# Antibody Fv design against an HTH hxlR-type domain-containing protein

Target, HTH hxlR-type domain-containing protein: MDEPKDIQPKVEKSFELIGKKWTGLIIYVLMSGPKRFSELNESIPALSRRLLTERIKELEDHGIVVRNVIPDRPIRSEYSLTQKGTELGKILGPISQWAESWVQD

Starting Fv, numbered sequentially along each chain: VH: EVQLVQSGAEVKKPGASVKVSCKASGYTFTEYIMHWVRQAPGQGLEWIGGIFTSSGRPVYRRKFQGRVTMTADTSTSTVYMELSSLRSEDTAVYYCARESDFGAFAVWGQGTLVTVSS VL: DVQVTQSPSSLSASVGDRVTITCRSSQSHEESPLLQGISWYLHKPGKAPQLLIYEASNRASGVPDRFSGSGSGTDFTLTISSLQPEDFATYYCMQSLDYPFTFGQGTKVEIK

Co-folded model of the target and the binder:
Amino acid sequence: MDEPKDIQPKVEKSFELIGKKWTGLIIYVLMSGPKRFSELNESIPALSRRLLTERIKELEDHGIVVRNVIPDRPIRSEYSLTQKGTELGKILGPISQWAESWVQD
Amino acid sequence: EVQLVQSGAEVKKPGASVKVSCKASGYTFTEYIMHWVRQAPGQGLEWIGGIFTSSGRPVYRRKFQGRVTMTADTSTSTVYMELSSLRSEDTAVYYCARESDFGAFAVWGQGTLVTVSS
Amino acid sequence: DVQVTQSPSSLSASVGDRVTITCRSSQSHEESPLLQGISWYLHKPGKAPQLLIYEASNRASGVPDRFSGSGSGTDFTLTISSLQPEDFATYYCMQSLDYPFTFGQGTKVEIK
């Protein structure tokens, strides 16, 4: 298998996105189903509300996450992965098995 | 039919503690963050803190850190706020409020007057 | 901490007047309105505050059309298009972009 000397631009852009702190973890948490903002914030306690908002907005702009407003009583909203986001999450999901085998603490 | 019902008015002396309750009904208690907001006479609204009702983890305004304790009892769907080392400037109406999915307080308790006087 | 400053502190108006209250945040809310974390409340003595507007521009359930919110970034506005007798109250903006949540100092709307 030939290995190029240059990093492909799309691969570089992908790592710019998922390499930001918290982004991969947000996607990982959403693999278990839709989450409300407060549930995401509680799942990642070290992530501030401001930064969570910024990361979610970025993920929405990239078509990875969608916000669903639910006309319930009371009105609700939740975040879920799109098809694009689900495919990325499937790539990230095996990290849990890798981490169990290799990460010490 | 969502309701937050608070405990009754309290009169306390300086140095004492007060514990105000907020009983929730009409919704799944553990799904929403509960907050406490107060208004002293002649003053505006002041956020005190909030509690993630599922985990019991609180977040406090720094001004109250060390004097306030918020707890949640999921079996009774009740949140408590305890404020210690009371001073006269703690005289206020204390409200519980539920945070919506949109970061706003759509549901409020009726308020609890706490009076601190010697 | 994110601070919000309301203007004016008070105003006098007549029934039917258009009223505008502003709220300026010390931090930018550059996100879409759905994530901006600015809400507006009406407060009358002896009653709990009432939510009017959430996420800068969305009217809460049961709130009349005469109330509207707008703004983005650092500057936000509550407008009452035609003031009614029940609208004489104190109005607060609140930011929930980050902890601690903070309220503006309030704007008292009085009958002229």

Every effect described here was computed from a predicted structure, so neither structures nor outcomes were measured.

## Design 1

Once heavy-chain I33N/F102T and light-chain L34G/Y99L were introduced, predicted binding became far weaker than for the starting design, which remained the reference. Heavy-chain Phe102 had rested against target Arg67, Val69, Ile75, Arg76 and Ser77, and heavy-chain Ile33 against target Ser38. Light-chain Tyr99 had lain against target Arg49, while light-chain Leu34 grazed target Arg67. The variant could not be placed reliably. Lost aromatic surface was a plausible cause, though no change was isolated.

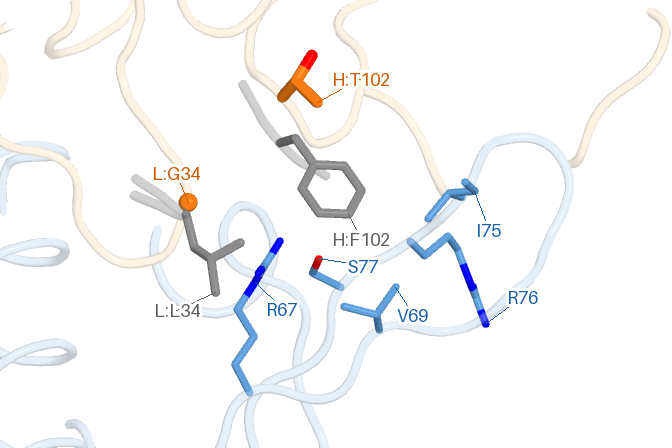
Heavy-chain F102T and light-chain L34G, with old side chains in gray, new ones in orange, and target Arg67, Val69, Ile75, Arg76 and Ser77 in blue. These views use one predicted model apiece and draw its polar contacts as dashes; the text counts only contacts that most of the models share.

## Design 2

Heavy-chain D101S with light-chain L35I was worth a look, because it greatly impaired predicted binding. Heavy-chain Asp101 had formed a salt bridge with target Arg36 and a hydrogen bond to the backbone of target Ser77. Light-chain Leu35 had contacted target Thr53 and Lys57. No dependable pose emerged, but serine cannot form a salt bridge, which may have contributed.

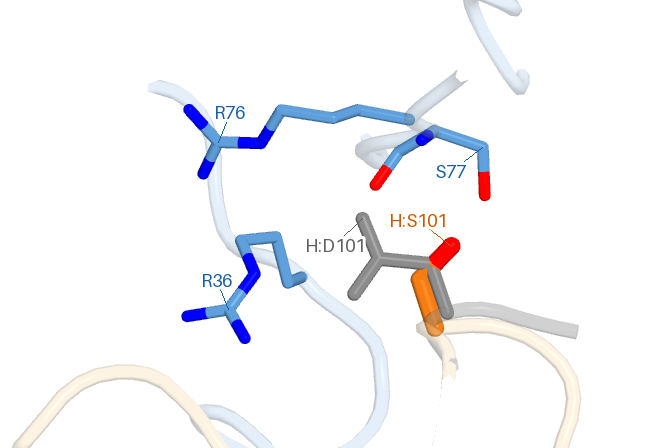
Heavy-chain D101S, overlaid on the reference pose, with target Arg36, Arg76 and Ser77.

## Design 3

Comparing heavy-chain R57Y plus light-chain S28E with the reference gave the reference a large advantage in predicted binding. Heavy-chain Arg57 had leaned on target Pro45, and light-chain Ser28 had only brushed target Arg50. The variant's placement was uncertain, and these modest contacts did not explain so large a loss.

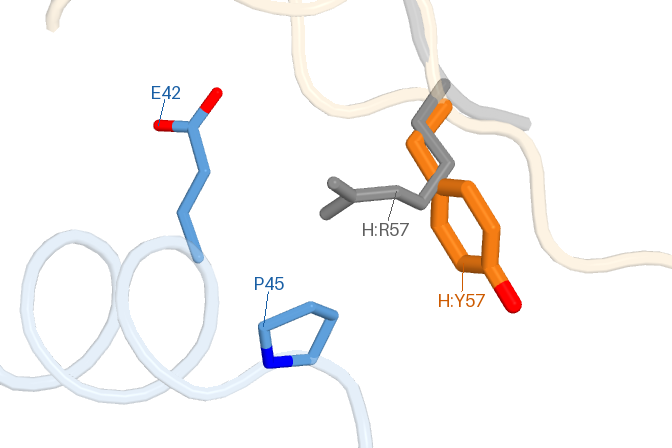
Heavy-chain R57Y with target Glu42 and Pro45.

## Design 4

The heavy-chain S55N/R98Y variant was built from the reference and was predicted to be the weaker binder. Heavy-chain Ser55 had hydrogen-bonded to target Glu42 through both backbone and side chain, whereas asparagine hardly reached it. Heavy-chain position 98 grazed target Pro74 either way. Packing was also lost between heavy-chain Asp101 and target Arg36, and between heavy-chain Phe102 and target Arg76. The small hydroxyl probably fitted beside Glu42 better than the amide.

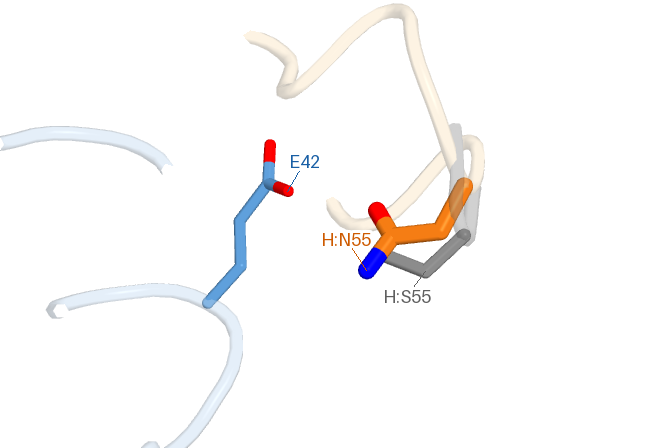
Heavy-chain S55N with target Glu42.

## Design 5

The thing to know about heavy-chain E31Q/E99Q was that it greatly weakened the modelled interaction. Heavy-chain Glu31 and Glu99 had formed salt bridges with target Arg76 and Arg49, respectively. The variant had no trustworthy pose. Glutamine keeps glutamate's size but removes its charge, suggesting that this arginine-rich surface needed at least one of these acids.

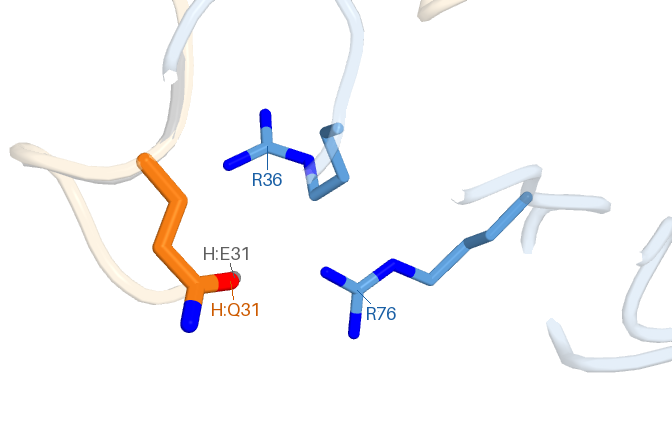
Heavy-chain E31Q, overlaid on the reference pose, with target Arg36 and Arg76.

## Design 6

When heavy-chain R98K and light-chain S28Y/Y54V/L97I were put into the binder, predicted affinity fell sharply. Light-chain Leu97 had packed against target Arg50, with a hydrogen bond between their backbones. The other replaced residues had made only glancing contacts. Isoleucine branches closer to the backbone and might have disturbed that bond, but without a reliable pose the cause stayed open.

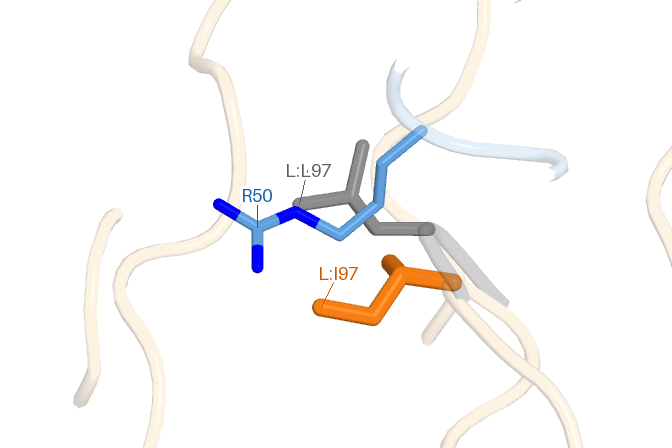
Light-chain L97I with target Arg50.

## Design 7

Once light-chain Q27V/F101R was introduced, the Fv became a much weaker binder in the prediction. Light-chain Gln27 had hydrogen-bonded to target Arg50, and light-chain Phe101 had lain against target Arg49. The new complex could not be modelled with confidence. Valine has no polar side chain, and arginine would bring positive charge toward Arg49, so either change could have hurt.

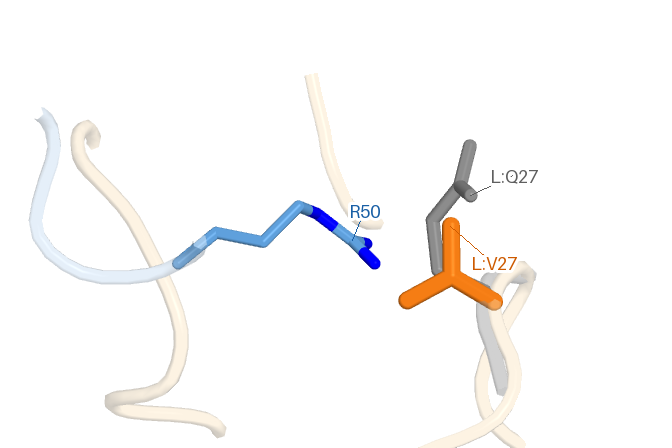
Light-chain Q27V, overlaid on the reference pose, with target Arg50.

## Design 8

Heavy-chain S55K/F102D was worth a look, because it impaired computed binding. Heavy-chain Lys55 kept the backbone hydrogen bond to target Glu42 and packed against it, but lost serine's side-chain bond. Heavy-chain Asp102 made no lasting contact where phenylalanine had spanned target Arg67, Val69, Ile75, Arg76 and Ser77. Despite its arginines, that patch seemed to prefer a broad nonpolar ring to a short acid.

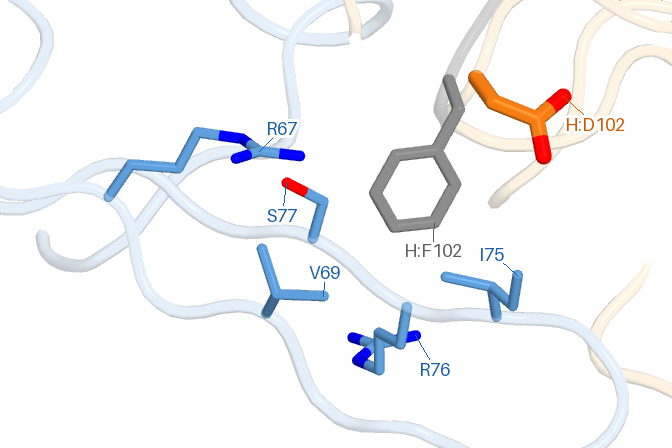
Heavy-chain F102D with target Arg67, Val69, Ile75, Arg76 and Ser77.

## Design 9

Comparing heavy-chain I33V plus light-chain S28A with the reference gave the variant the advantage in predicted binding, and it became the new reference. Heavy-chain Val33 touched target Ser38 more lightly than isoleucine had. Light-chain Ala28 gained a backbone hydrogen bond to target Arg50, which serine had only brushed. The smaller side chains may have let the loops settle better, though their contributions were not separated.

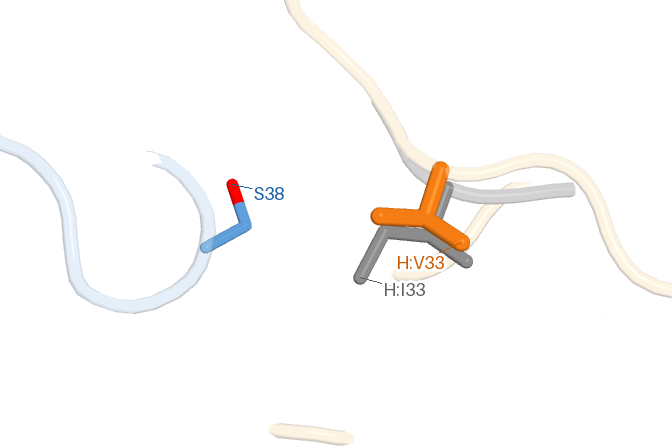
Heavy-chain I33V with target Ser38.

## Design 10

The variant with heavy-chain E31D/S54R and light-chain H29E/E30H was built from the reference. It was predicted to be the stronger binder, and all its changes were carried forward. Heavy-chain Arg54 traded serine's hydrogen bond to target Glu42 for a salt bridge with target Glu39, while approaching the like-charged target Arg36. Heavy-chain Asp31 kept the backbone bond to Arg36 but sat near Glu39.

Light-chain Glu29 gained a slight contact with target Arg50, and light-chain His30 removed a negative charge from beside target Glu54. The new salt bridge and the relieved repulsion may have outweighed the new like-charge pairings.

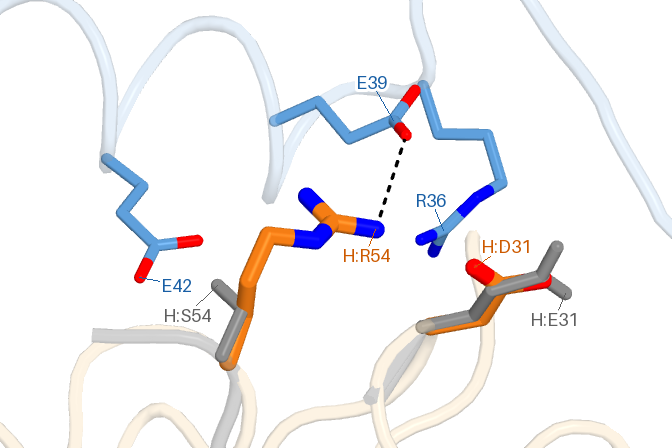
Heavy-chain E31D/S54R with target Arg36, Glu39 and Glu42.

## Design 11

The thing to know about light-chain Q27A/F101N was that it greatly weakened the predicted interaction. In the reference, light-chain Gln27 only skimmed target Arg50, while light-chain Phe101 still lay against target Arg49. The variant found no convincing pose. Losing the ring seemed the likelier cause, although both positions changed together, as in design 7.

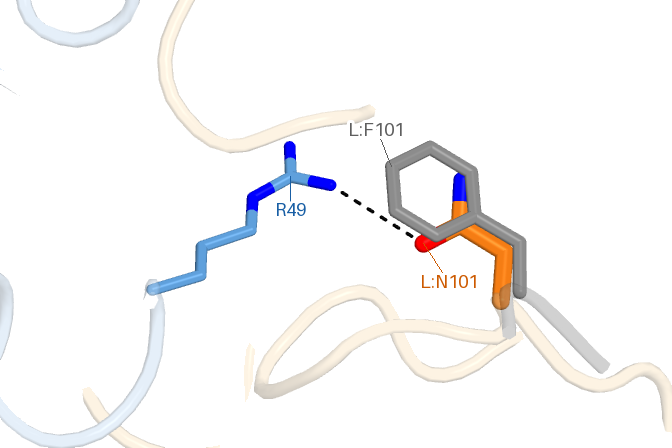
Light-chain F101N with target Arg49.

## Design 12

When heavy-chain D31R and light-chain Q36G were put into the binder, predicted affinity roughly held, and the reference was kept. Heavy-chain Arg31 retained the backbone bond to target Arg36, despite their like charges, and formed a salt bridge with target Glu39. Heavy-chain Arg54 lost its own bridge to Glu39 and settled against target Glu42, so one bridge apparently replaced another. Light-chain position 36 had no stable contact before or after.

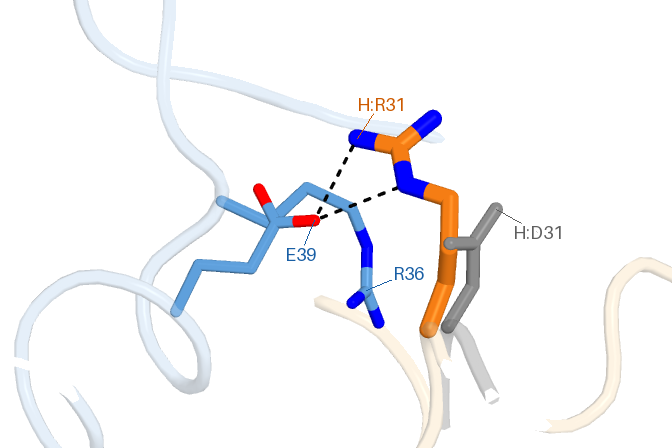
Heavy-chain D31R with target Arg36 and Glu39.

## Design 13

Once heavy-chain S100N and light-chain Q36E were introduced, modelled binding was neither noticeably tighter nor weaker, and the reference stood. Neither position engaged the target consistently with its old or new side chain, which probably explained the indifference.

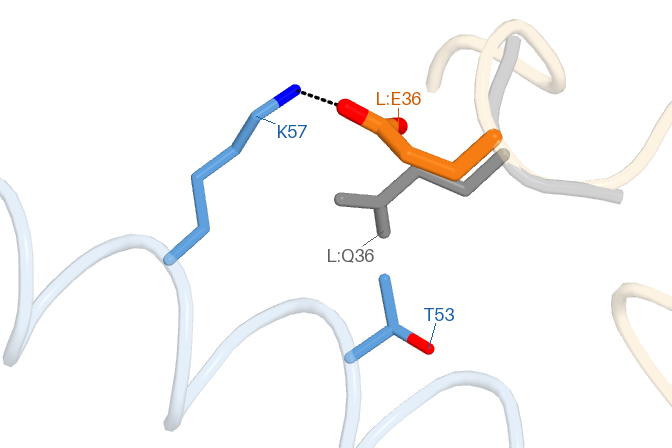
Light-chain Q36E with target Thr53 and Lys57.

## Design 14

Heavy-chain R98Y with light-chain Q27E/E55Q/D98L was worth a look, because it severely impaired predicted binding. Light-chain Gln55 lost glutamate's salt bridge with target Arg67. Light-chain Leu98 still contacted target Arg50 but lost aspartate's hydrogen bond to the backbone of target Arg49. Heavy-chain Phe102 also stopped packing against target Arg76.

These losses apparently outweighed a new salt bridge from light-chain Glu27 to target Arg50, along with added packing by heavy-chain Tyr98 and Tyr32 against target Pro74 and by heavy-chain Asp31 against target Arg36.

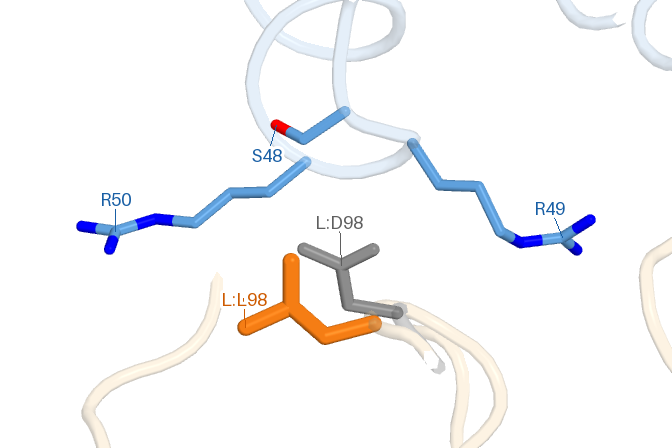
Light-chain D98L with target Ser48, Arg49 and Arg50.

## Design 15

Comparing heavy-chain D31N/E99P plus light-chain S61M/D98L with the reference left the reference far ahead in predicted binding. Heavy-chain Glu99 had paired with the charge of target Arg49, and light-chain Asp98 had bonded to that residue's backbone. Heavy-chain Asp31 had made a backbone bond to target Arg36, while light-chain Ser61 had no regular partner. The variant's pose was unresolved. Removing the acids around Arg49 was a plausible cause, and proline may also have distorted CDR-H3.

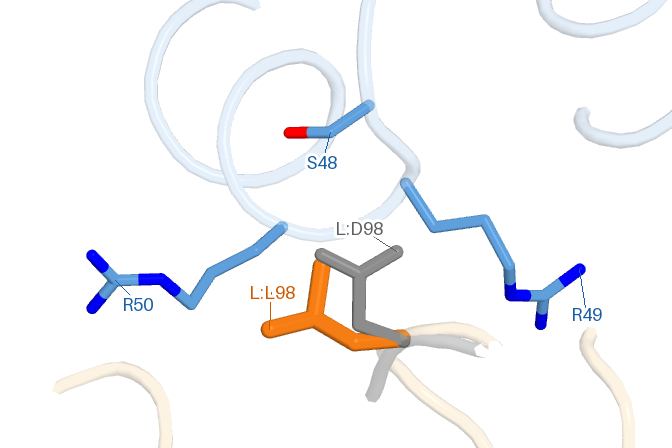
Light-chain D98L, overlaid on the reference pose, with target Ser48, Arg49 and Arg50.

## Design 16

The variant with heavy-chain S100N and light-chain P33L was built from the reference. It was the stronger binder in the prediction and became the new reference. Light-chain Leu33 packed against target Thr53 and Glu54, where proline had made no persistent contact. Light-chain Leu97 also gained packing against target Thr53, and heavy-chain Phe102 against target Val69. Heavy-chain Asn100 had no stable partner and had appeared in the neutral design 13, so leucine's reach onto the target helix was the likelier source of the gain.

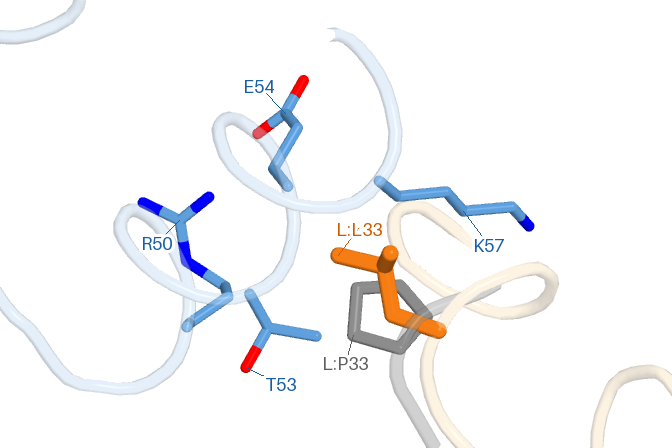
Light-chain P33L with target Arg50, Thr53, Glu54 and Lys57.

## Design 17

The thing to know about heavy-chain D101F with light-chain S61D was that it greatly weakened the computed interaction. Heavy-chain Phe101 preserved aspartate's packing against target Arg36, Arg76 and Ser77, but lost the Arg36 salt bridge and the bond to the Ser77 backbone. Heavy-chain Phe102 lost its packing against target Val69, and light-chain Asp61 merely grazed target Arg73. Together with design 2, this suggested that neither a hydroxyl nor a ring could replace the carboxylate.

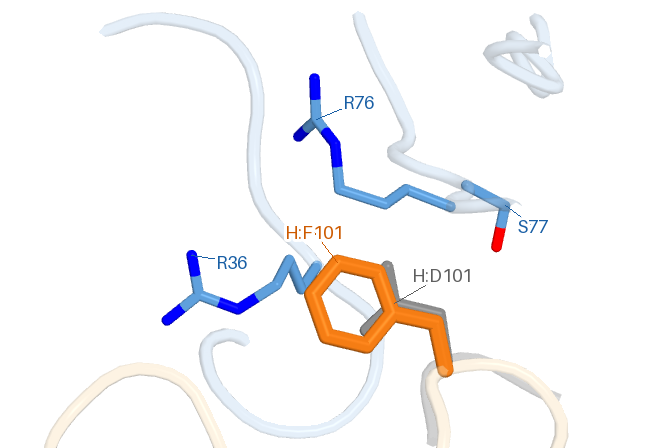
Heavy-chain D101F with target Arg36, Arg76 and Ser77.

## Final design

Design 16 was the best overall, with far better predicted binding than the start. It carried heavy-chain E31D/I33V/S54R/S100N and light-chain S28A/H29E/E30H/P33L.

Final sequence: VH: EVQLVQSGAEVKKPGASVKVSCKASGYTFTDYVMHWVRQAPGQGLEWIGGIFTRSGRPVYRRKFQGRVTMTADTSTSTVYMELSSLRSEDTAVYYCARENDFGAFAVWGQGTLVTVSS VL: DVQVTQSPSSLSASVGDRVTITCRSSQAEHESLLLQGISWYLHKPGKAPQLLIYEASNRASGVPDRFSGSGSGTDFTLTISSLQPEDFATYYCMQSLDYPFTFGQGTKVEIK

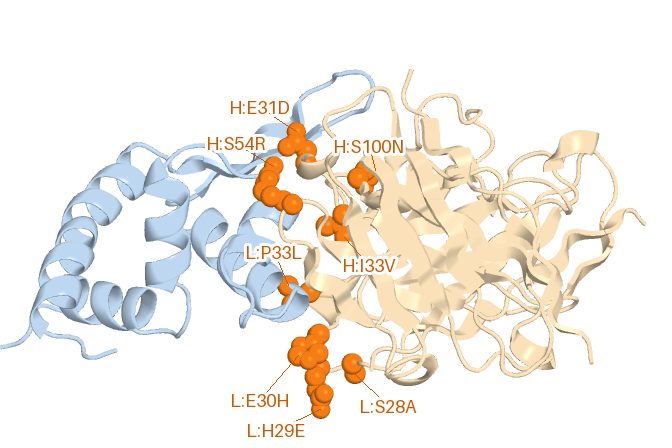
The whole final complex, with the target in pale blue, the binder in pale orange and side chains that differ from the start as orange spheres.

## What the target wants from a binder

The predictions favored acids facing the target's arginines: heavy-chain Asp101 at Arg36, heavy-chain Glu99 at Arg49 and light-chain Glu55 at Arg67. They also favored aromatic rings beside these pairs, with heavy-chain Phe102 on the patch around target Val69 and Ile75, and light-chain Tyr99 and Phe101 against target Arg49.

Around this core, the favored arrangement had a small hydroxyl at heavy-chain position 55 for target Glu42, and an arginine at heavy-chain position 54 for target Glu39. Light-chain Leu97 and Asp98 lay against target Arg50, and a nonpolar side chain at light-chain position 33 reached target Thr53 and Glu54.

Because changes always came in groups, these single-position preferences remained inferences. The predictions argued against neutralizing the core acids or replacing the rings with smaller or charged side chains, even where new contacts formed elsewhere.